Q: The target is a phosphotransferase from Actinomycetes, with this sequence: WSARPGYAVLKQFYSRGRAGALKLGRPEVTPAVRAVSQALDRHAAAYYREFEAGPLTLLHGDSHLGNTFSTSDGRSGLLDWQVVWQGPGLREVSYWMTTGLGPEMRRAHERELLERYLDGLRSGGVPDVPQYGTAFERYRLFSAEAWDATAMTINWPGLQAEENAEAAWRRACVAVEDLDTASLLNRLR

The starting minibinder is: MSEFSKAVVRIVEKILEIPDVDEKAEEAFEEFLEAFEEVEEKDTKETAKKFEDALEDFLDAFDESMK

This is the structural model for those sequences.
């Protein structure tokens, strides 16, 4: 399946939003943030393939622009794991944790929250729940999507409430540095 | 138009709901949508170039309206 014109739209839109966000002179733009931006530009096709493993990935591309399936308040996805798992549940967990928690809270509870999420899936009877190490690697990879969404809203302030956009951007910038997300992106083929 | 391309259009349409989007950006979007539909129907050098130009024009107009 080729969706070349649609990929061009997404690629150009996000690349332009990232470039704009990096030019705003914001203090959160560290070498790690620049590396994530560069890695997304370099590996866009491979990155989109990681999210096309299920059709819901592309339909959820709108979720950070004002629409989510199970997390309109940001909590229902963590409370109803069985529904979320048939979509990319680690995507939503990564988004919430890297944009919705202050860095100290996230650092303190990151492993515990991910382990509780995985245990909840097992208790709910979900097959093939990954081990923590594999899940954490996916969680780190998905932080790039979360960061990318915050870059769009910081560059185009009208996509989201301003106080939410700045807080989410700051948290995501710290998260991609903490998680060394650029290294994972650069390994995509 | 494919289901993937329809989803992409819905994303861009939500972006246009931003109150600061001006008439120039909306006009450029309409031209972009027309060009997108044409290249999806028949992908030629001519339709591909029109699509690429219209996409660039739309993104330029959108960026300008956000300043």
């Amino acid at each position: 399946w080729s969706a070349r014109p649609g990929y061009a739209v997404l690629k150009q839109f996000y690349s332009r939003g990232r470039a704009g966000a990096l030019k705003l002179g914001r203090p959160e733009v560290t070498p790690a943030v620049r590396a994530v931006s560069q890695a997304l530009d370099r590996h866009a096709a491979a990155y989109y393939r990681e999210f096309e493993a299920g059709p819901l990935t592309l339909l959820h591309g709108d979720s950070h622009l004002g629409n989510t399936f199970s997390t309109s308040d940001g909590r229902s996805g963590l409370l109803d794991w069985q529904v979320v798992w048939q979509g990319p549940g680690l995507r939503e967990v990564s988004y919430w944790m890297t944009t919705g928690l202050g860095p100290e809270m996230r650092r303190a509870h990151e492993r515990e929250l991910l382990e509780r999420y995985l245990d909840g899936l097992r208790s709910g009877g979900v097959p093939d729940v990954p081990q923590y190490g594999t899940a954490f690697e996916r969680y780190r990879l998905f932080s790039a999507e979360a960061w990318d969404a915050t870059a769009m809203t910081i560059n185009w302030p009208g996509l989201q409430a301003e106080e939410n956009a700045e807080a989410a951007w700051r948290r995501a910038c710290v998260a991609v540095e903490d998680l060394d997300t650029a290294s994972l992106l650069n390994r995509l083929r | 138009m494919s289901e993937f391309s329809k989803a992409v259009v819905r994303i861009v349409e939500k972006i246009l709901e931003i109150p600061d989007v001006d008439e120039k950006a909306e006009e450029a979007f309409e031209e972009f949508l027309e060009a997108f539909e044409e290249v999806e129907e028949k992908d030629t050098k001519e339709t591909a170039k029109k699509f690429e130009d219209a996409l660039e024009d739309f993104l330029d107009a959108f960026d300008e309206s956000m300043k």

A: All structures and binding outcomes here are computed predictions, with no experimental measurement behind them.

Q: What does the first step, Glu56Asp, do to the binder?

A: It is predicted to be tolerated. The shorter acid keeps the salt bridge to target Arg16, and the starting design remains the incumbent, the best so far.

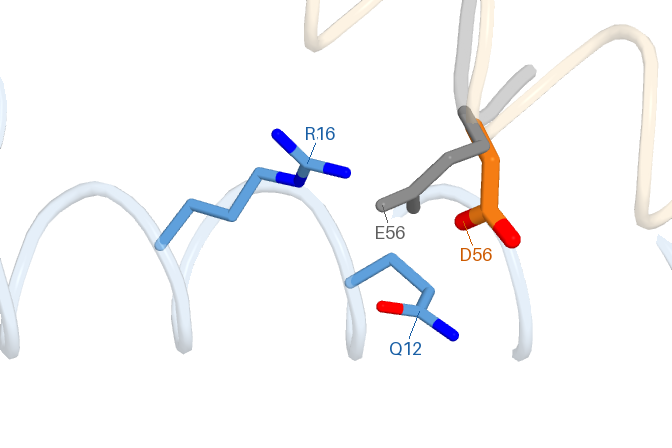
Glu56Asp beside target Gln12 and Arg16, with the old side chain gray, the new one orange and target residues blue. Only one of the repeated predictions is pictured each time, with dashes for its possible hydrogen bonds; the description keeps to bonds found in a majority of the models.

Q: What about Met66Ile?

A: Expected binding is about the same, so methionine stays. Either hydrophobic side chain rests against target Trp156.

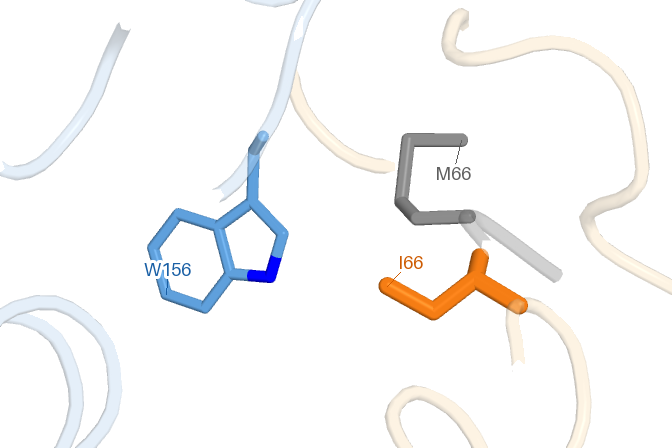
Met66Ile beside target Trp156.

Q: And Leu59Asp together with Phe62Leu?

A: This design is expected to be a far weaker binder and is dropped. In the incumbent, Leu59 lies against target Gln12 and Arg16, and Phe62 against target Trp156. The mutant cannot be placed reliably, so its contacts are unknown. Burying a charge in place of leucine may be costly, but this step cannot separate the two mutations.

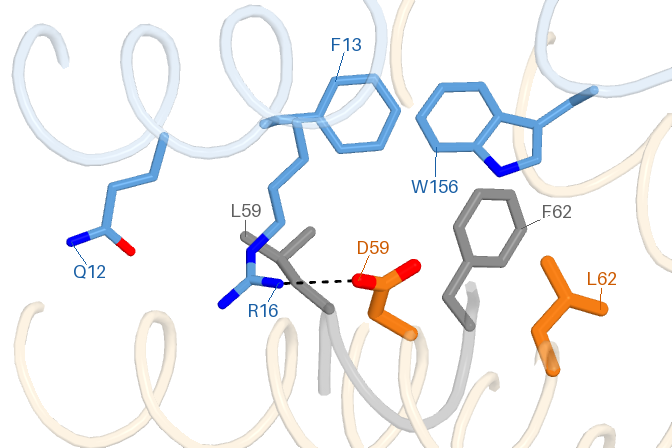
Leu59Asp and Phe62Leu with target Gln12, Phe13, Arg16 and Trp156.

Q: How does Ile11Phe fare?

A: It is predicted to be advantageous and joins the incumbent. Isoleucine, on the binder's first helix, only grazes target Leu10 and Leu58, whereas phenylalanine presses against both and reaches target Met152. The larger ring probably fills hydrophobic space that isoleucine leaves open.

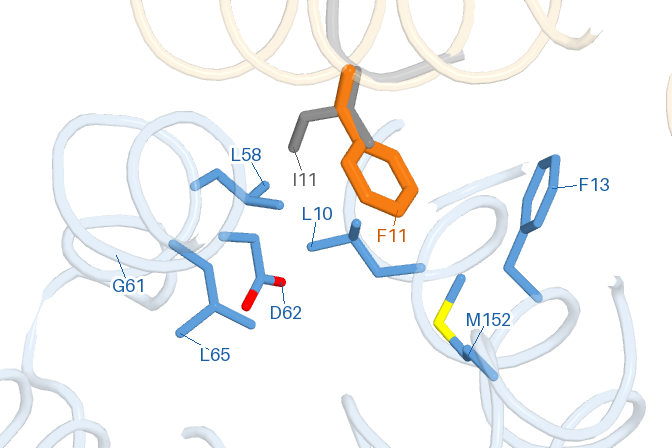
Ile11Phe among target residues including Leu10, Phe13, Leu58 and Met152.

Q: What happens with Glu40Phe?

A: The prediction is that it is severely damaging, so glutamate stays. This second-helix residue brushes target Pro5, while the ring finds no lasting partner. Binder Phe11 gains contact with target Phe13 and Leu59, so the contacts do not readily explain so large a loss.

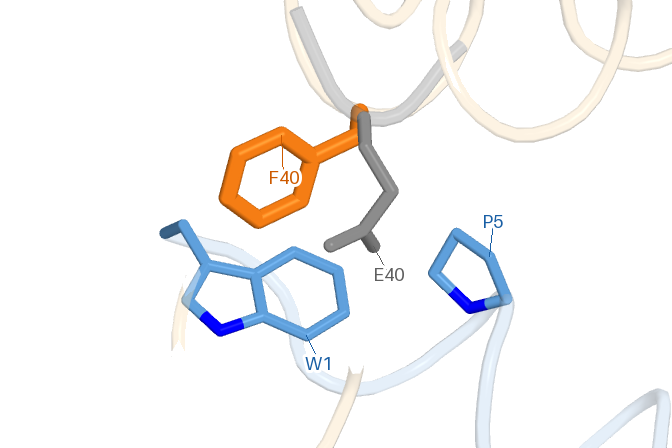
Glu40Phe near target Trp1 and Pro5.

Q: What about Ala7Arg with Val12Leu?

A: The result is expected to be a far stronger binder and becomes the incumbent. On the first helix, Ala7 has no stable contact, but arginine hydrogen-bonds to the backbone of target Glu52 and Gly54. Its long side chain ends in donors that suit exposed carbonyls. Binder Val12 sits against target Phe13, while leucine only skims that residue and target Val9.

The binder also shifts: its Phe4 meets target Glu52, its Phe11 gains target Phe13 and Leu56, and its Ile18 leaves target Gly158. The new hydrogen bonds plausibly help, but neither mutation can be credited alone.

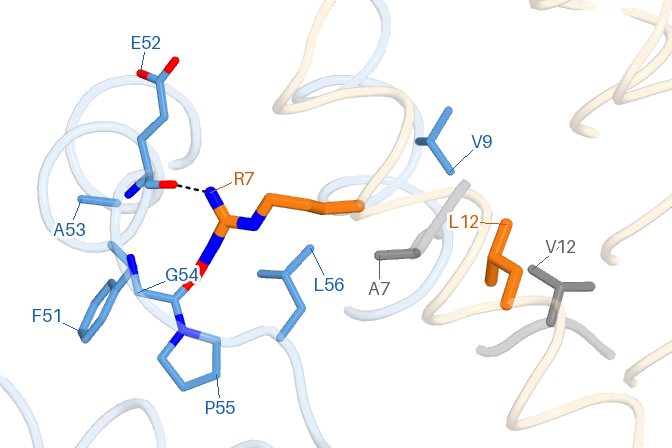
Ala7Arg and Val12Leu with target residues including Val9, Glu52, Gly54 and Leu56.

Q: What does Met66Gly do?

A: It is predicted to be damaging and is not kept. Near the end of the third helix, Met66 now covers target Trp156, Gly158 and Leu159, and glycine holds none of them. Farther away, binder Arg7 loses its backbone hydrogen bonds and binder Phe4 leaves target Glu52. Given the earlier tolerance of isoleucine, hydrophobic bulk here may steady the whole pose.

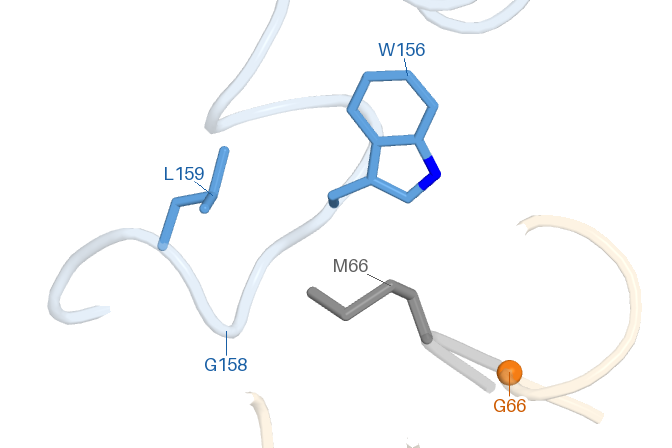
Met66Gly beside target Trp156, Gly158 and Leu159.

Q: And Phe62Leu by itself?

A: A weaker binder is expected, so phenylalanine stays. Its ring touches target Phe13 and Trp156, while leucine reaches only Trp156. Binder Ile18 regains target Gly158, but the binder again loses its Arg7 hydrogen bonds and its Phe4 contact with target Glu52. A broad ring seems better suited to spanning these target aromatics.

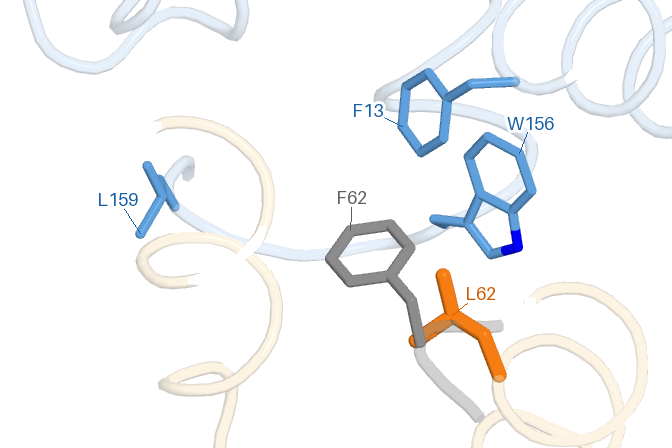
Phe62Leu with target Phe13, Trp156 and Leu159.

Q: How do Lys14Arg and Phe36Trp fare together?

A: They are predicted to be tolerated, leaving the incumbent unchanged. Neither side chain at binder position 14 engages the target steadily, and tryptophan covers target Pro5, Gly6 and Val9 just as phenylalanine does. Packing gained around the first helix may offset packing lost along the third.

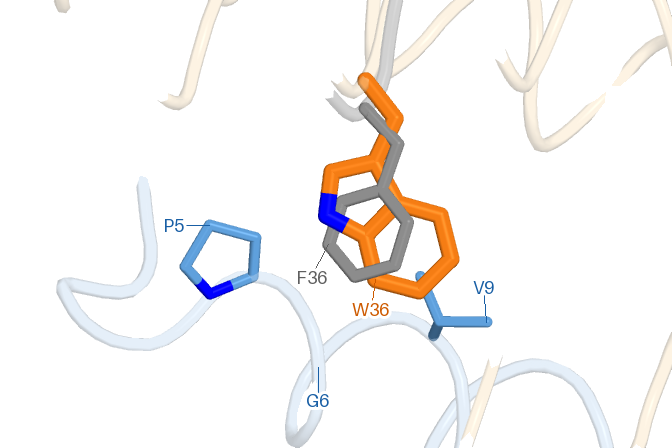
Phe36Trp beside target Pro5, Gly6 and Val9.

Q: What does Glu56Asp do on this incumbent?

A: Predicted binding hardly changes, and the mutation is not adopted. Glutamate now only grazes target Arg16, whereas aspartate forms a salt bridge with it. Binder Asp63 stops packing against that arginine, which may cancel any benefit.

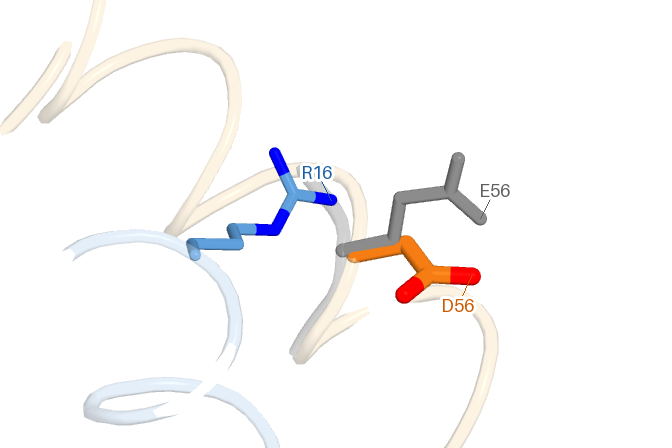
Glu56Asp beside target Arg16.

Q: What about Lys14Arg with Val39Phe?

A: The pair is expected to bind about as well as the incumbent, which stays. Unlike lysine, Arg14 lightly touches target Leu59. On the second helix, Phe39 takes over valine's contact with target Pro5. Binder Ile15 also gains target Leu159, to no evident advantage.

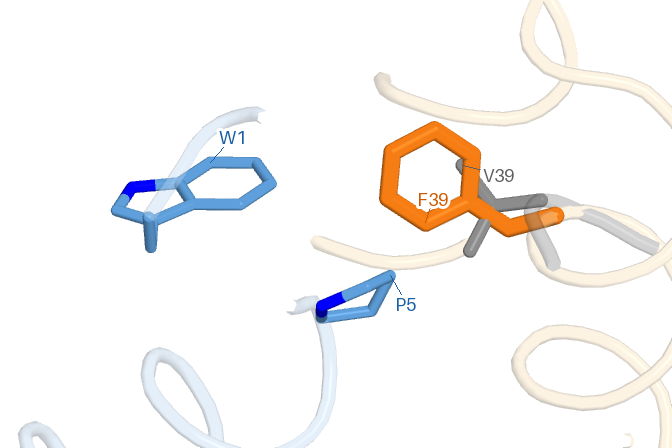
Val39Phe near target Trp1 and Pro5.

Q: And Phe4Leu?

A: It is predicted to be tolerated, though not carried forward. Binder Phe4 lies against target Gly6, Tyr7, Leu10 and Glu52, of which leucine keeps Gly6 and Tyr7. Binder Arg7 loses its hydrogen bonds and Phe11 leaves target Leu10, while binder Ile15 and Ile18 gain target Leu159 and Gly158, respectively. Losing those hydrogen bonds is therefore not always accompanied by a predicted penalty.

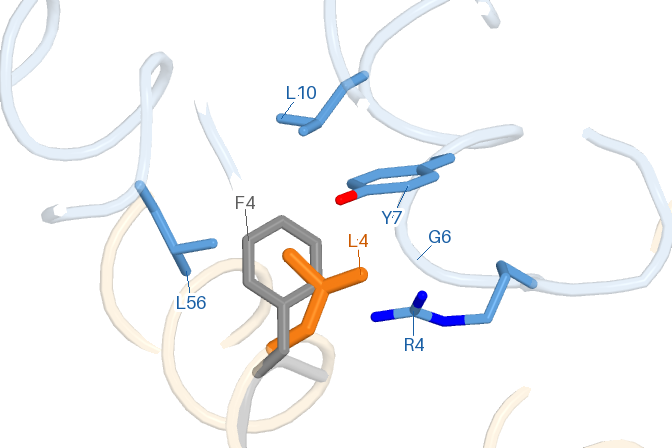
Phe4Leu, with the old binder laid onto the new pose, near target Arg4, Gly6, Tyr7, Leu10 and Leu56.

Q: What if Phe4Leu comes with Val39Phe?

A: Neither a stronger nor a weaker binder is expected, so the incumbent holds. Leu4 again gives up target Leu10 and Glu52, but here adds target Arg4, and Phe39 keeps the contact with target Pro5. Binder Ile15 gains target Leu159 as binder Phe36 loses target Gly6, apparently an even trade.

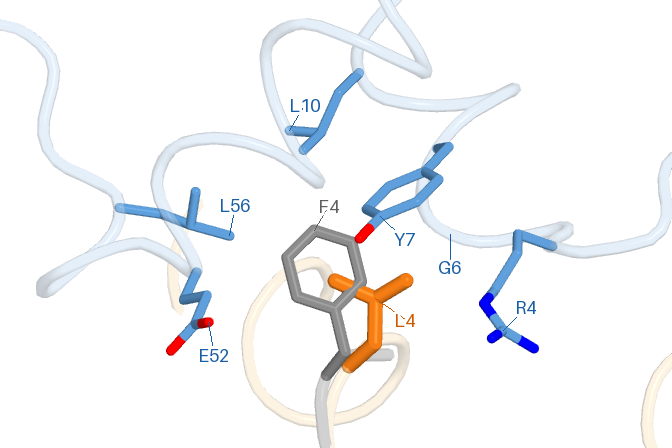
Phe4Leu among target residues including Arg4, Gly6, Tyr7 and Glu52.

Q: What comes of Glu30Asp?

A: This step is predicted to be neutral and is not kept. Neither acid at this second-helix position makes lasting contact with the target, which probably explains the indifference, although binder Leu12 settles against target Phe13.

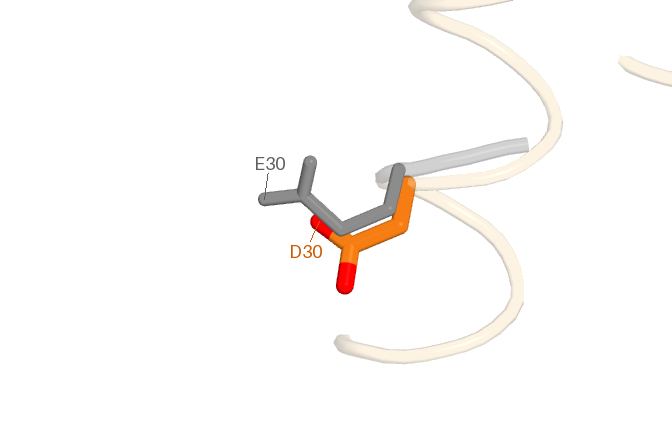
Glu30Asp, with no target residue close enough to draw.

Q: How about Asp43His with Asp63Gly?

A: Together they are predicted to be tolerated, without displacing the incumbent. In a binder loop, Asp43 leans on target Trp1, while histidine lies against target Ser2 and hydrogen-bonds to its backbone. On the third helix, Asp63 touches target Arg16 and hydrogen-bonds to target Trp156, whereas glycine merely brushes that tryptophan. A gain may balance a loss, or both may matter little.

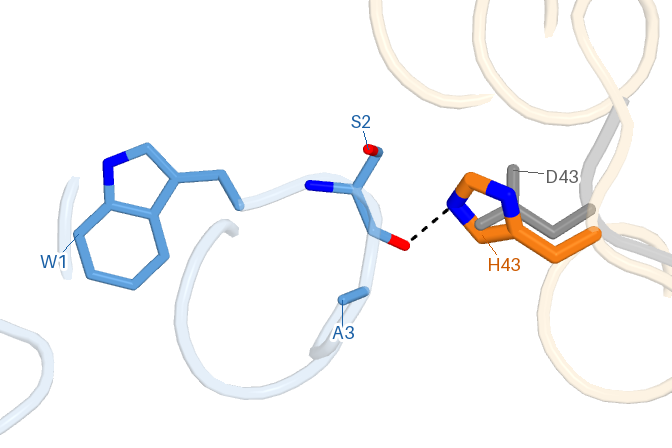
Asp43His beside target Trp1, Ser2 and Ala3.

Q: What does Val39Phe do alone?

A: Expected binding is similar, and valine stays. Both side chains meet target Pro5, and the extra bulk finds no new partner.

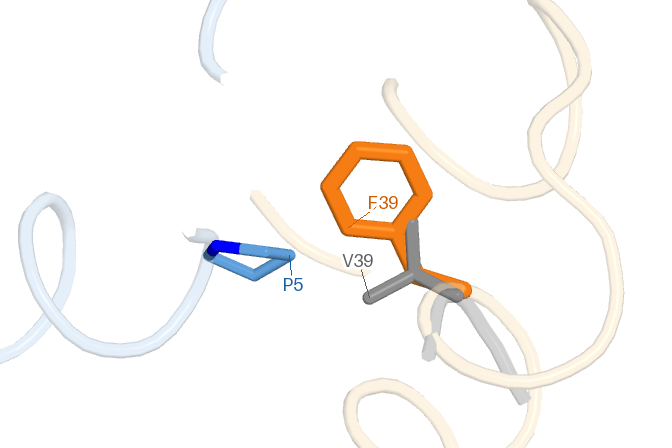
Val39Phe beside target Pro5.

Q: And Lys14Arg alone?

A: It too is predicted to be tolerated and is left out. The charge is preserved, and neither side chain holds on to the target.

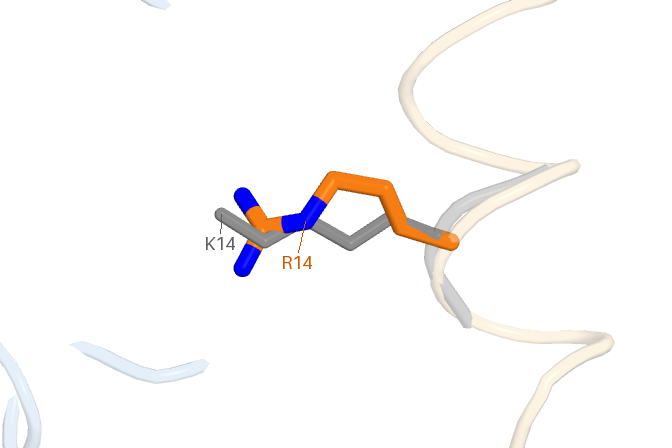
Lys14Arg, with no target residue close enough to draw.

Q: Which design is best overall?

A: The incumbent carrying Ala7Arg, Ile11Phe and Val12Leu, which is expected to be a far stronger binder than the start and has a confidently modelled interface: MSEFSKRVVRFLEKILEIPDVDEKAEEAFEEFLEAFEEVEEKDTKETAKKFEDALEDFLDAFDESMK

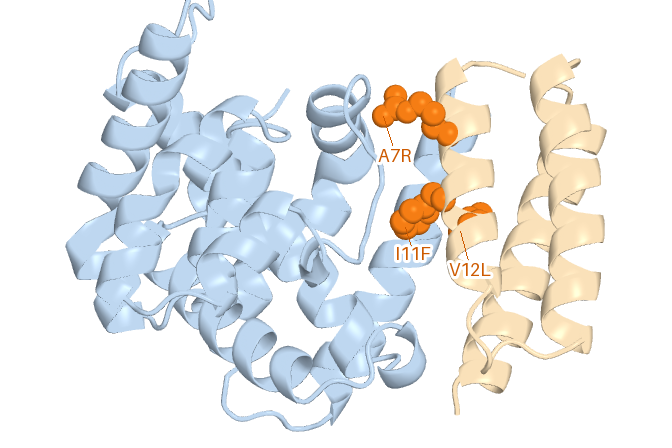
The whole final complex, with the target pale blue, the binder pale orange and side chains that differ from the start as orange spheres.

Q: What does this target want from a binder?

A: The predictions favor broad hydrophobic packing supported by polar contacts. On the binder's first helix, they favor phenylalanine at position 11, against target Leu10, Phe13 and Leu56 through Leu58. They also favor Arg7 and Leu12 as a pair, with the arginine reaching the target backbone at Glu52 and Gly54.

On the third helix, they favor an aromatic ring at 62, spanning target Phe13 and Trp156, and a hydrophobic side chain at 66. Binder Val8, Phe32, Phe36, Phe51 and Leu55 surround target Val9, and binder Asp60 pairs with target Arg16, though of these only position 36 is varied.

Binder positions 4, 14, 30, 39 and 56 accept the substitutions tried without predicted gain. The changes to avoid are glycine at 66, leucine at 62, whether alone or with aspartate at 59, and phenylalanine at 40, where the ring finds nothing to hold.